# Minibinder variants against a nuclear transport factor 2 family protein

The target was a nuclear transport factor 2 family protein from Actinomycetes.

Target sequence: MASTDGGHRHEHAAGSGAPLPAHATPFDNHSVEHGPESVVRSYYELVDANRVEDMLALFDDQAIYRRPGYEPLNGKSMLRSFYNGVRVIEHGSHQITCVIKQDRSAAVVGCFEGKLKSGSQVNVRFSDFFSLNEQGLITERDTFFFTPSI

Starting binder sequence: MDPEEKKQAYARAGRAFYELADFLMKAEDPDEAAKTEEGKEIIAEFREAFKPNGAVMKFIEAIKDNNGLTDEEAVVEFAKFVVKGAKKMQ

A model of the two together, with the target as the first chain:
Amino acid sequence: MASTDGGHRHEHAAGSGAPLPAHATPFDNHSVEHGPESVVRSYYELVDANRVEDMLALFDDQAIYRRPGYEPLNGKSMLRSFYNGVRVIEHGSHQITCVIKQDRSAAVVGCFEGKLKSGSQVNVRFSDFFSLNEQGLITERDTFFFTPSI
Amino acid sequence: MDPEEKKQAYARAGRAFYELADFLMKAEDPDEAAKTEEGKEIIAEFREAFKPNGAVMKFIEAIKDNNGLTDEEAVVEFAKFVVKGAKKMQ
Repeated sequence: MASTDGGHRHEHAAGSGAPLPAHATPFDNHSVEHGPESVVRSYYELVDANRVEDMLALFDDQAIYRRPGYEPLNGKSMLRSFYNGVRVIEHGSHQITCVIKQDRSAAVVGCFEGKLKSGSQVNVRFSDFFSLNEQGLITERDTFFFTPSI
Repeated sequence: MDPEEKKQAYARAGRAFYELADFLMKAEDPDEAAKTEEGKEIIAEFREAFKPNGAVMKFIEAIKDNNGLTDEEAVVEFAKFVVKGAKKMQ
């Protein structure tokens, strides 16, 4: 796997959605459970828009982000440091081909197209797996790639 | 667990994920491929590499429970979903 497939970054402000009146949406299926698919799609929109604090608000304080070749990022403090400084991505966009949920878990398949801070282009297929708690916050994100390790 | 052991465990998981996905992506019939000796070895390595884990195994366990599958069948259904998504990228 290429070592340059860091986190994800986004330049446009999409996907945050206008706040809904709480009373107006109690029976709206889109907001009933803040289902895993809705949260996951918001994650990609916010990270692609480089709205780091809004994106981090989707995560539980003790959330863990795992990917091959790196130590886990444990907790929101490490996540913030990663997205603000350690990511090798200058900008890019996620294109999601599949999202499916099972209970409070979601699986994503997609591709990322972007530019590294080094100036190199990147185009990589990936899969992400999310677990959410009962409050609808992300507790775990595991990222995997469709490339040979050798 | 020390940091290097964690990195090696995640690297093992990454290889197991790739090998299972690649194996089924190349198969004419993923269900039949999974029953071969090679398929069984790849699935067994996947299960070993992901013990115990976070989001991936929680997702697979949910598939297993919601559909009344065995552990091995749930891994196959999971991988077929992943492969289907990967084939849609062109």

All structures described here, and all gains, losses and ties in binding, were computed rather than measured.

## Helices 4 and 5 along the target's sheet

The binder mutation V82->I was evaluated for its effect on binding, and the prediction was favorable. On helix 5, valine had touched only target F146, whereas isoleucine also reached V109 and F129 in the target's sheet, although binder F81 lost its contact with V109. One extra carbon probably filled this hydrophobic space better. The variant became the current lead.

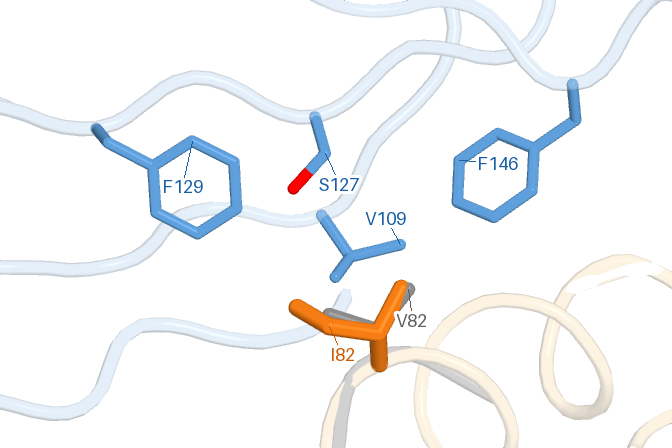
V82->I beside target V109, F129 and F146, with the old side chain gray, the new one orange and target residues blue. Here and below, any dashes link polar atoms that lie close in one sampled model; the text goes by what most predictions agree on, which may be fewer bonds.

Predicted binding improved after D65->K on helix 4. Neither side chain made a steady target contact in this comparison, so the contacts did not explain the gain, though a positive charge may have suited the nearby acidic target D103. The mutation was carried forward.

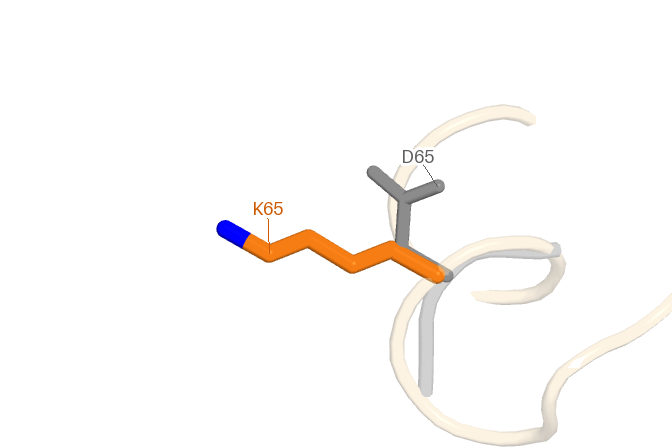
D65->K, with no target residue close enough to be drawn.

Between A62->L and the current lead, the predicted advantage went to the lead. Leucine kept this helix 4 position against target Q102 and extended to D103, while binder N66 lost its hydrogen bond to that aspartate. The bulkier, nonpolar group may have crowded a polar pairing, and alanine was retained.

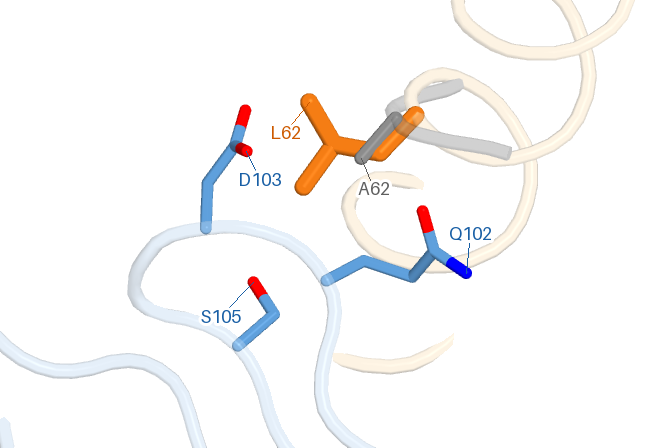
A62->L near target Q102, D103 and S105.

## The two ends of the binder

Computed binding strength for the P3->E variant seemed level with that of the current lead. Both side chains rested against target E71 from the start of helix 1, but glutamate brought like charges together. Binder K7 gained a contact with E71, and binder A55 lost a backbone hydrogen bond to target E140. These shifts may have been minor or offsetting, and proline stayed.

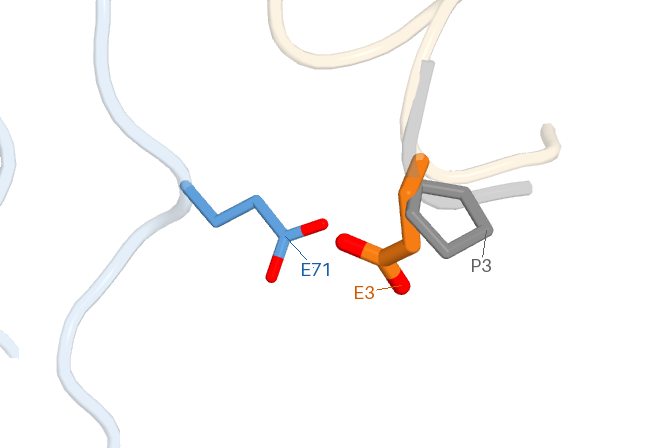
P3->E next to target E71.

The double mutation K88->T/M89->Y, at the end of helix 5, was predicted to be neutral for binding. Threonine only grazed target T97, where lysine had rested. Methionine had reached target T97, V109, G110, C111 and R125, of which tyrosine kept just C111. The lost contacts apparently contributed little, and neither mutation was kept.

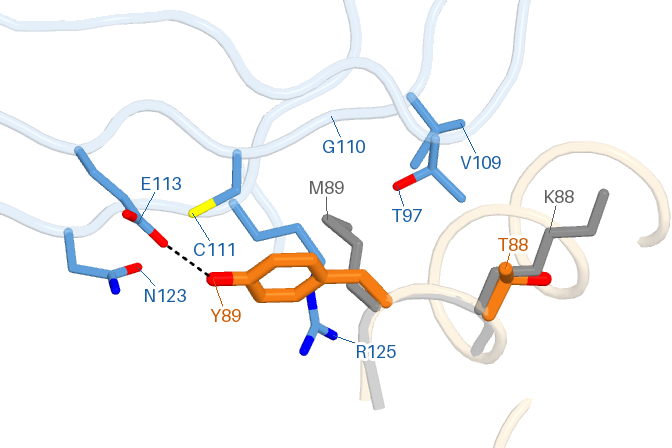
K88->T/M89->Y with target residues including T97, V109, C111 and R125.

## Helices 1, 4 and 5 across the sheet and loops

Modelled binding appeared unchanged after Y10->Q/N66->K. On helix 1, glutamine kept tyrosine's contacts with target R66 and P68 but gave up R67, F144 and a hydrogen bond to the R66 backbone. On helix 4, lysine merely lay against target Q102, where asparagine had hydrogen-bonded to both Q102 and D103. Binder I63 also lost touch with Q102. The tie could have reflected small effects or opposing ones, and the pair was set aside.

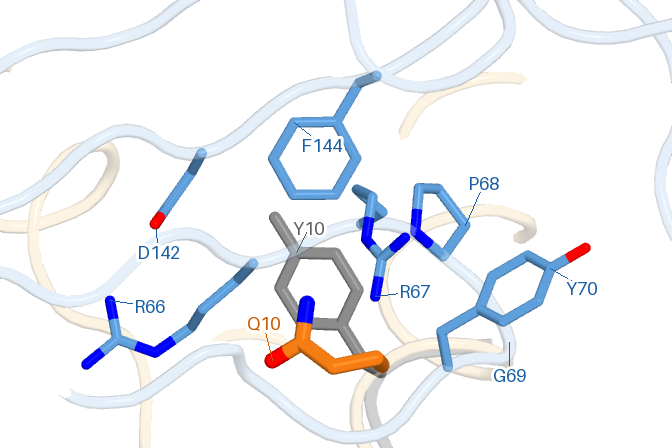
Y10->Q from the double mutant, near target R66, R67, P68 and F144.

Against R15->E/F59->W, the current lead held a large predicted advantage and was retained. Position 15 on helix 1 had no steady target contact with either charge. On helix 4, tryptophan met the same target residues as phenylalanine, I100 to Q102 and S105 to A107, while binder A13 lost target F144. Such similar contacts did not explain the large drop. Either the larger ring or the charge reversal could have been responsible.

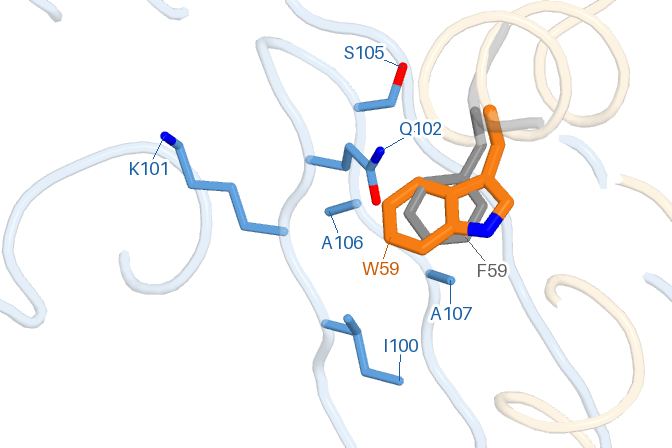
F59->W against target I100 to Q102 and S105 to A107.

Predicted binding strength for Y10->Q alone seemed higher than for the current lead, and the mutation was adopted. Glutamine again kept only target R66 and P68, so no new contact explained the gain. A smaller polar side chain may simply have suited this junction of strand and loop. The result also suggested that N66->K had cancelled the benefit in the earlier pair, plausibly by removing asparagine's hydrogen bonds.

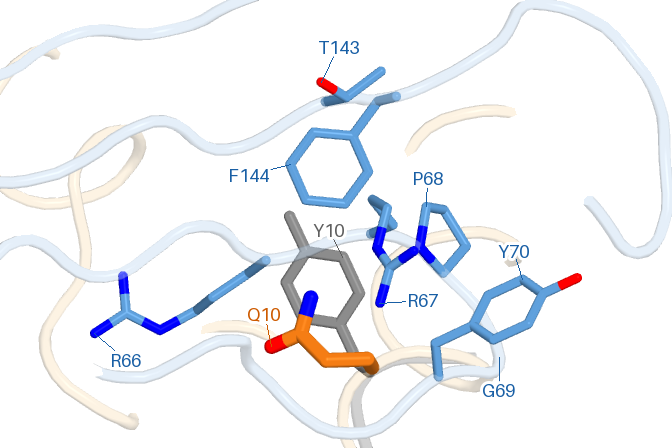
Y10->Q alone, near target R66, R67, P68 and F144.

## The aromatic patch

A21->M/F81->L was assessed next, and the computed effect on binding was favorable. Methionine, like alanine, touched target F146 from helix 1, and leucine, like phenylalanine, touched target I100 from helix 5. Binder M25 now also reached F146, while binder F17 lost target S127. Fuller burial of the F146 ring was a plausible cause, but neither mutation could be credited alone. Both entered the current lead.

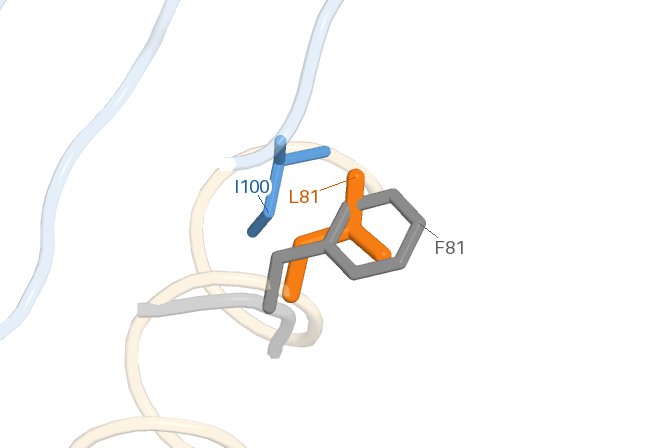
F81->L beside target I100.

After A13->M, binding was expected to stay about the same. Both side chains contacted only target F144 from helix 1, so the longer one found no new partner. A methyl group apparently sufficed, and alanine remained.

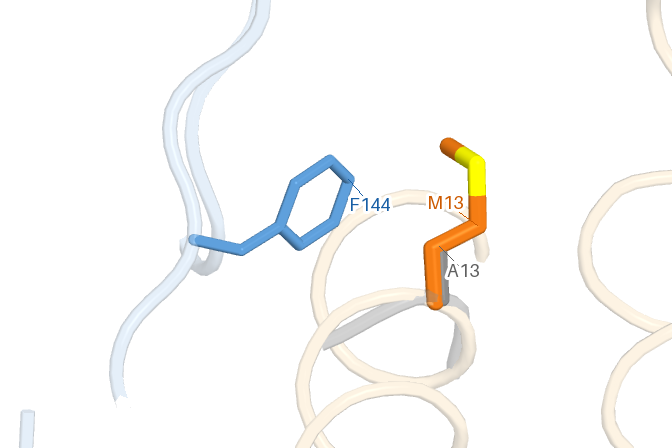
A13->M beside target F144.

The comparison of F78->M/I82->Y with the current lead favored the lead by a wide predicted margin. On helix 5, methionine preserved the contact of position 78 with target F129. Tyrosine kept target V109 and gained S127 but left F129 and F146. Binder A13, F17 and M21 lost target F144, F145 and F146, respectively, although binder A55 gained target E140 and binder F59 gained target F129. An oversized tyrosine may have pushed helix 1 off the aromatic patch, but losing the F78 ring could also have mattered. Both mutations were discarded.

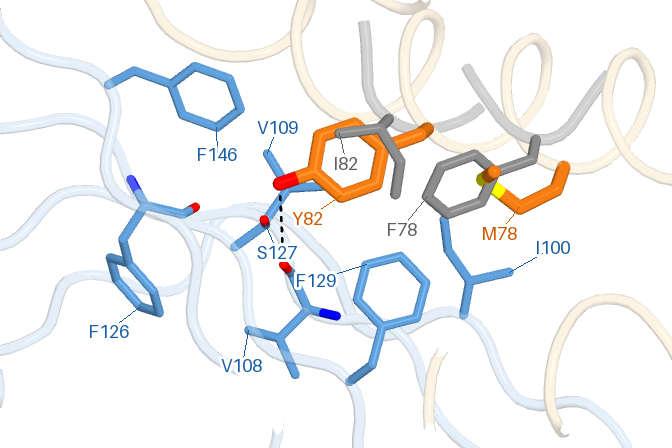
F78->M/I82->Y among target residues including V109, S127, F129 and F146.

Modelled binding for the F17->S variant seemed far weaker than for the current lead. From helix 1, phenylalanine had contacted target F129, F144, F145 and F146. Serine scarcely reached F144, and binder M21 lost F146 as well. The small polar group probably left this hydrophobic cluster poorly covered, and phenylalanine was retained.

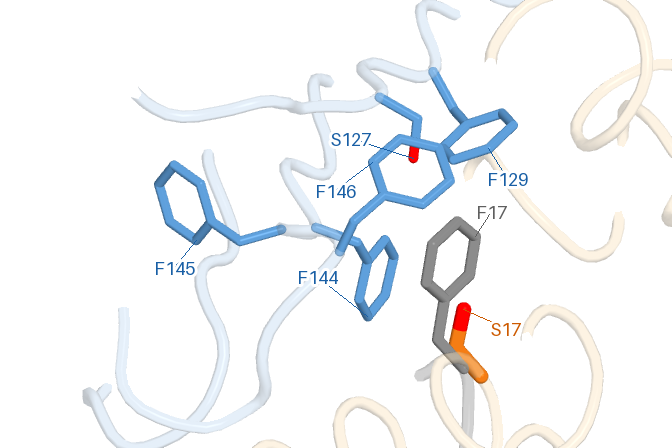
F17->S facing target F129, F144, F145 and F146.

## The surrounding loops and strands

For K7->R, early in helix 1, the predicted effect on binding was neutral. Arginine kept lysine's contacts with target G69 and Y70 and added a salt bridge with E71. Ion pairs at a protein surface compete with water, which may explain why this one brought no clear gain. Lysine stayed.

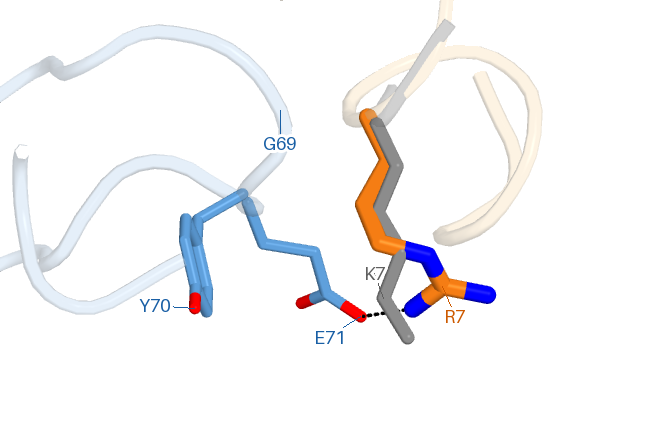
K7->R beside target G69, Y70 and E71.

Computed binding was essentially unchanged after Y18->F on helix 1. Either ring lay against the target loop residues F146, T147 and P148, suggesting that the hydroxyl group was dispensable. The current lead kept tyrosine.

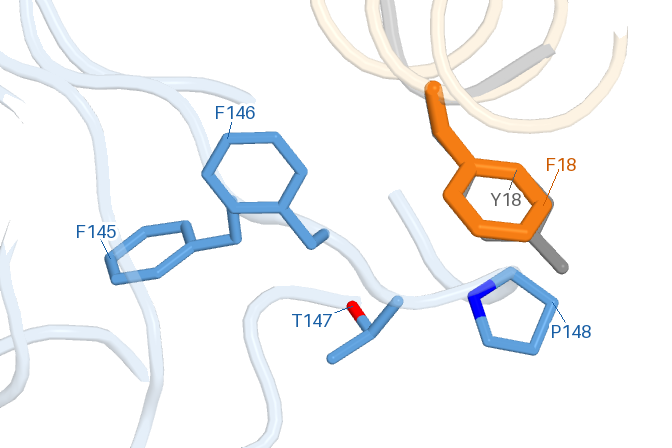
Y18->F against target F146, T147 and P148.

G85->W and the current lead tied in predicted binding. Glycine on helix 5 had only brushed target T97, C98 and V109, whereas tryptophan made full contact with them. However, binder M25, K88 and M89 lost target F146, T97 and C111, respectively. The ring seemed to trade one set of contacts for another and was not adopted.

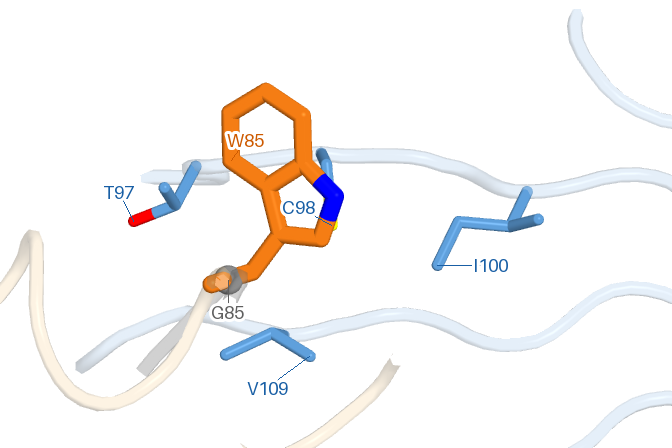
G85->W over target T97, C98, I100 and V109.

Expected binding strength for the K88->M variant seemed on a par with the current lead. Methionine touched target T97 as lysine had, while binder M89 lost target C111. The charge at this helix 5 position appeared unimportant, and lysine was left in place.

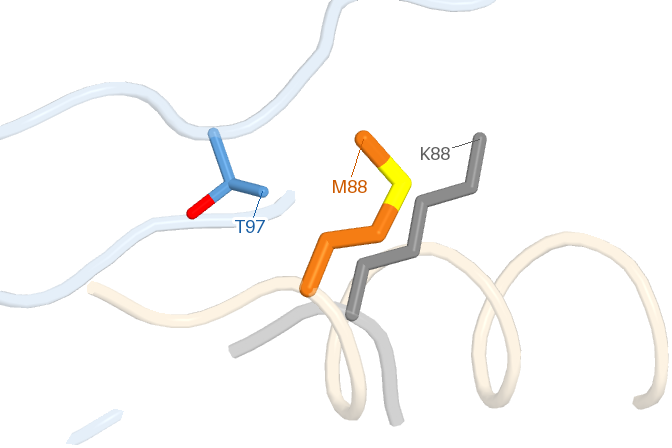
K88->M beside target T97.

F59->E was evaluated for its effect on binding, and the prediction was strongly unfavorable. Phenylalanine on helix 4 had covered target I100, Q102, S105, A106 and A107, whereas glutamate only touched Q102 and hydrogen-bonded to S105. Binder I63 lost target Q102, and target D103 lost both its hydrogen bond to binder N66 and a salt bridge that binder K65 had formed by this stage. Removing the ring and placing a negative charge near D103 probably loosened this stretch of helix. The mutation was rejected.

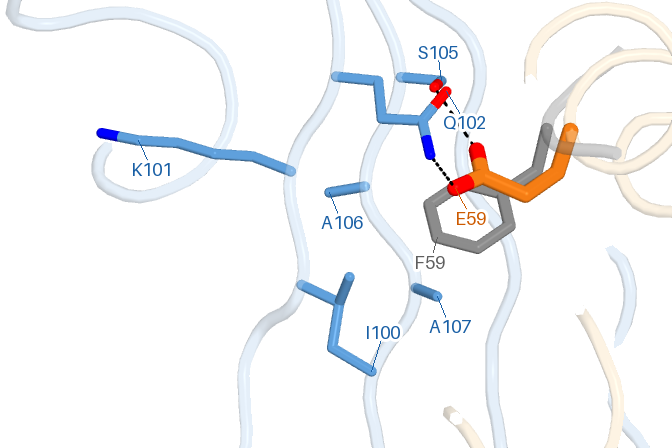
F59->E against target I100 to Q102 and S105 to A107.

Predicted binding appeared to hold steady after K7->A. Alanine kept target Y70 but lost G69, and binder K6 picked up target E71. Together with the arginine variant, this suggested that position 7 needed neither length nor charge. The current lead was unchanged.

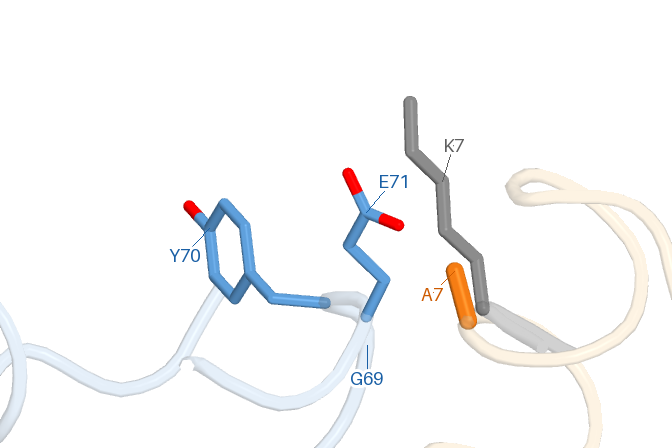
K7->A beside target G69, Y70 and E71.

## The whole interface

The best design carried Y10->Q/A21->M/D65->K/F81->L/V82->I and was predicted to bind far better than the starting design.

Final binder sequence: MDPEEKKQAQARAGRAFYELMDFLMKAEDPDEAAKTEEGKEIIAEFREAFKPNGAVMKFIEAIKKNNGLTDEEAVVEFAKLIVKGAKKMQ

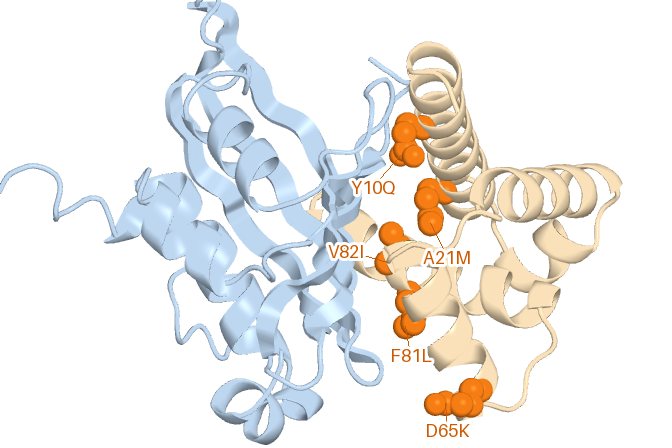
The final complex, with the target pale blue, the binder pale orange and the side chains that differ from the start as orange spheres.

The predictions favored well-fitted hydrophobic cover over target F129, F144 and F146. On the binder, this meant phenylalanine at 17, isoleucine rather than valine at 82, and methionine at 21 paired with leucine at 81. They also favored a second anchor, binder F59, on the target strands around I100 and A107. Near the target's Q102 and D103, the preferred binder residues were a small alanine at 62, lysine at 65 and, by inference, a hydrogen-bonding asparagine at 66. Glutamine was preferred to tyrosine at binder position 10.

The predictions disfavored replacing the anchoring rings with small polar or charged groups, and adding bulk at binder position 62. Tryptophan at 59 and tyrosine at 82 were also suspect, although each was tested only alongside another mutation. The substitutions tried at binder positions 3, 7, 13, 18, 85, 88 and 89 made little difference to predicted binding, even when they added contacts.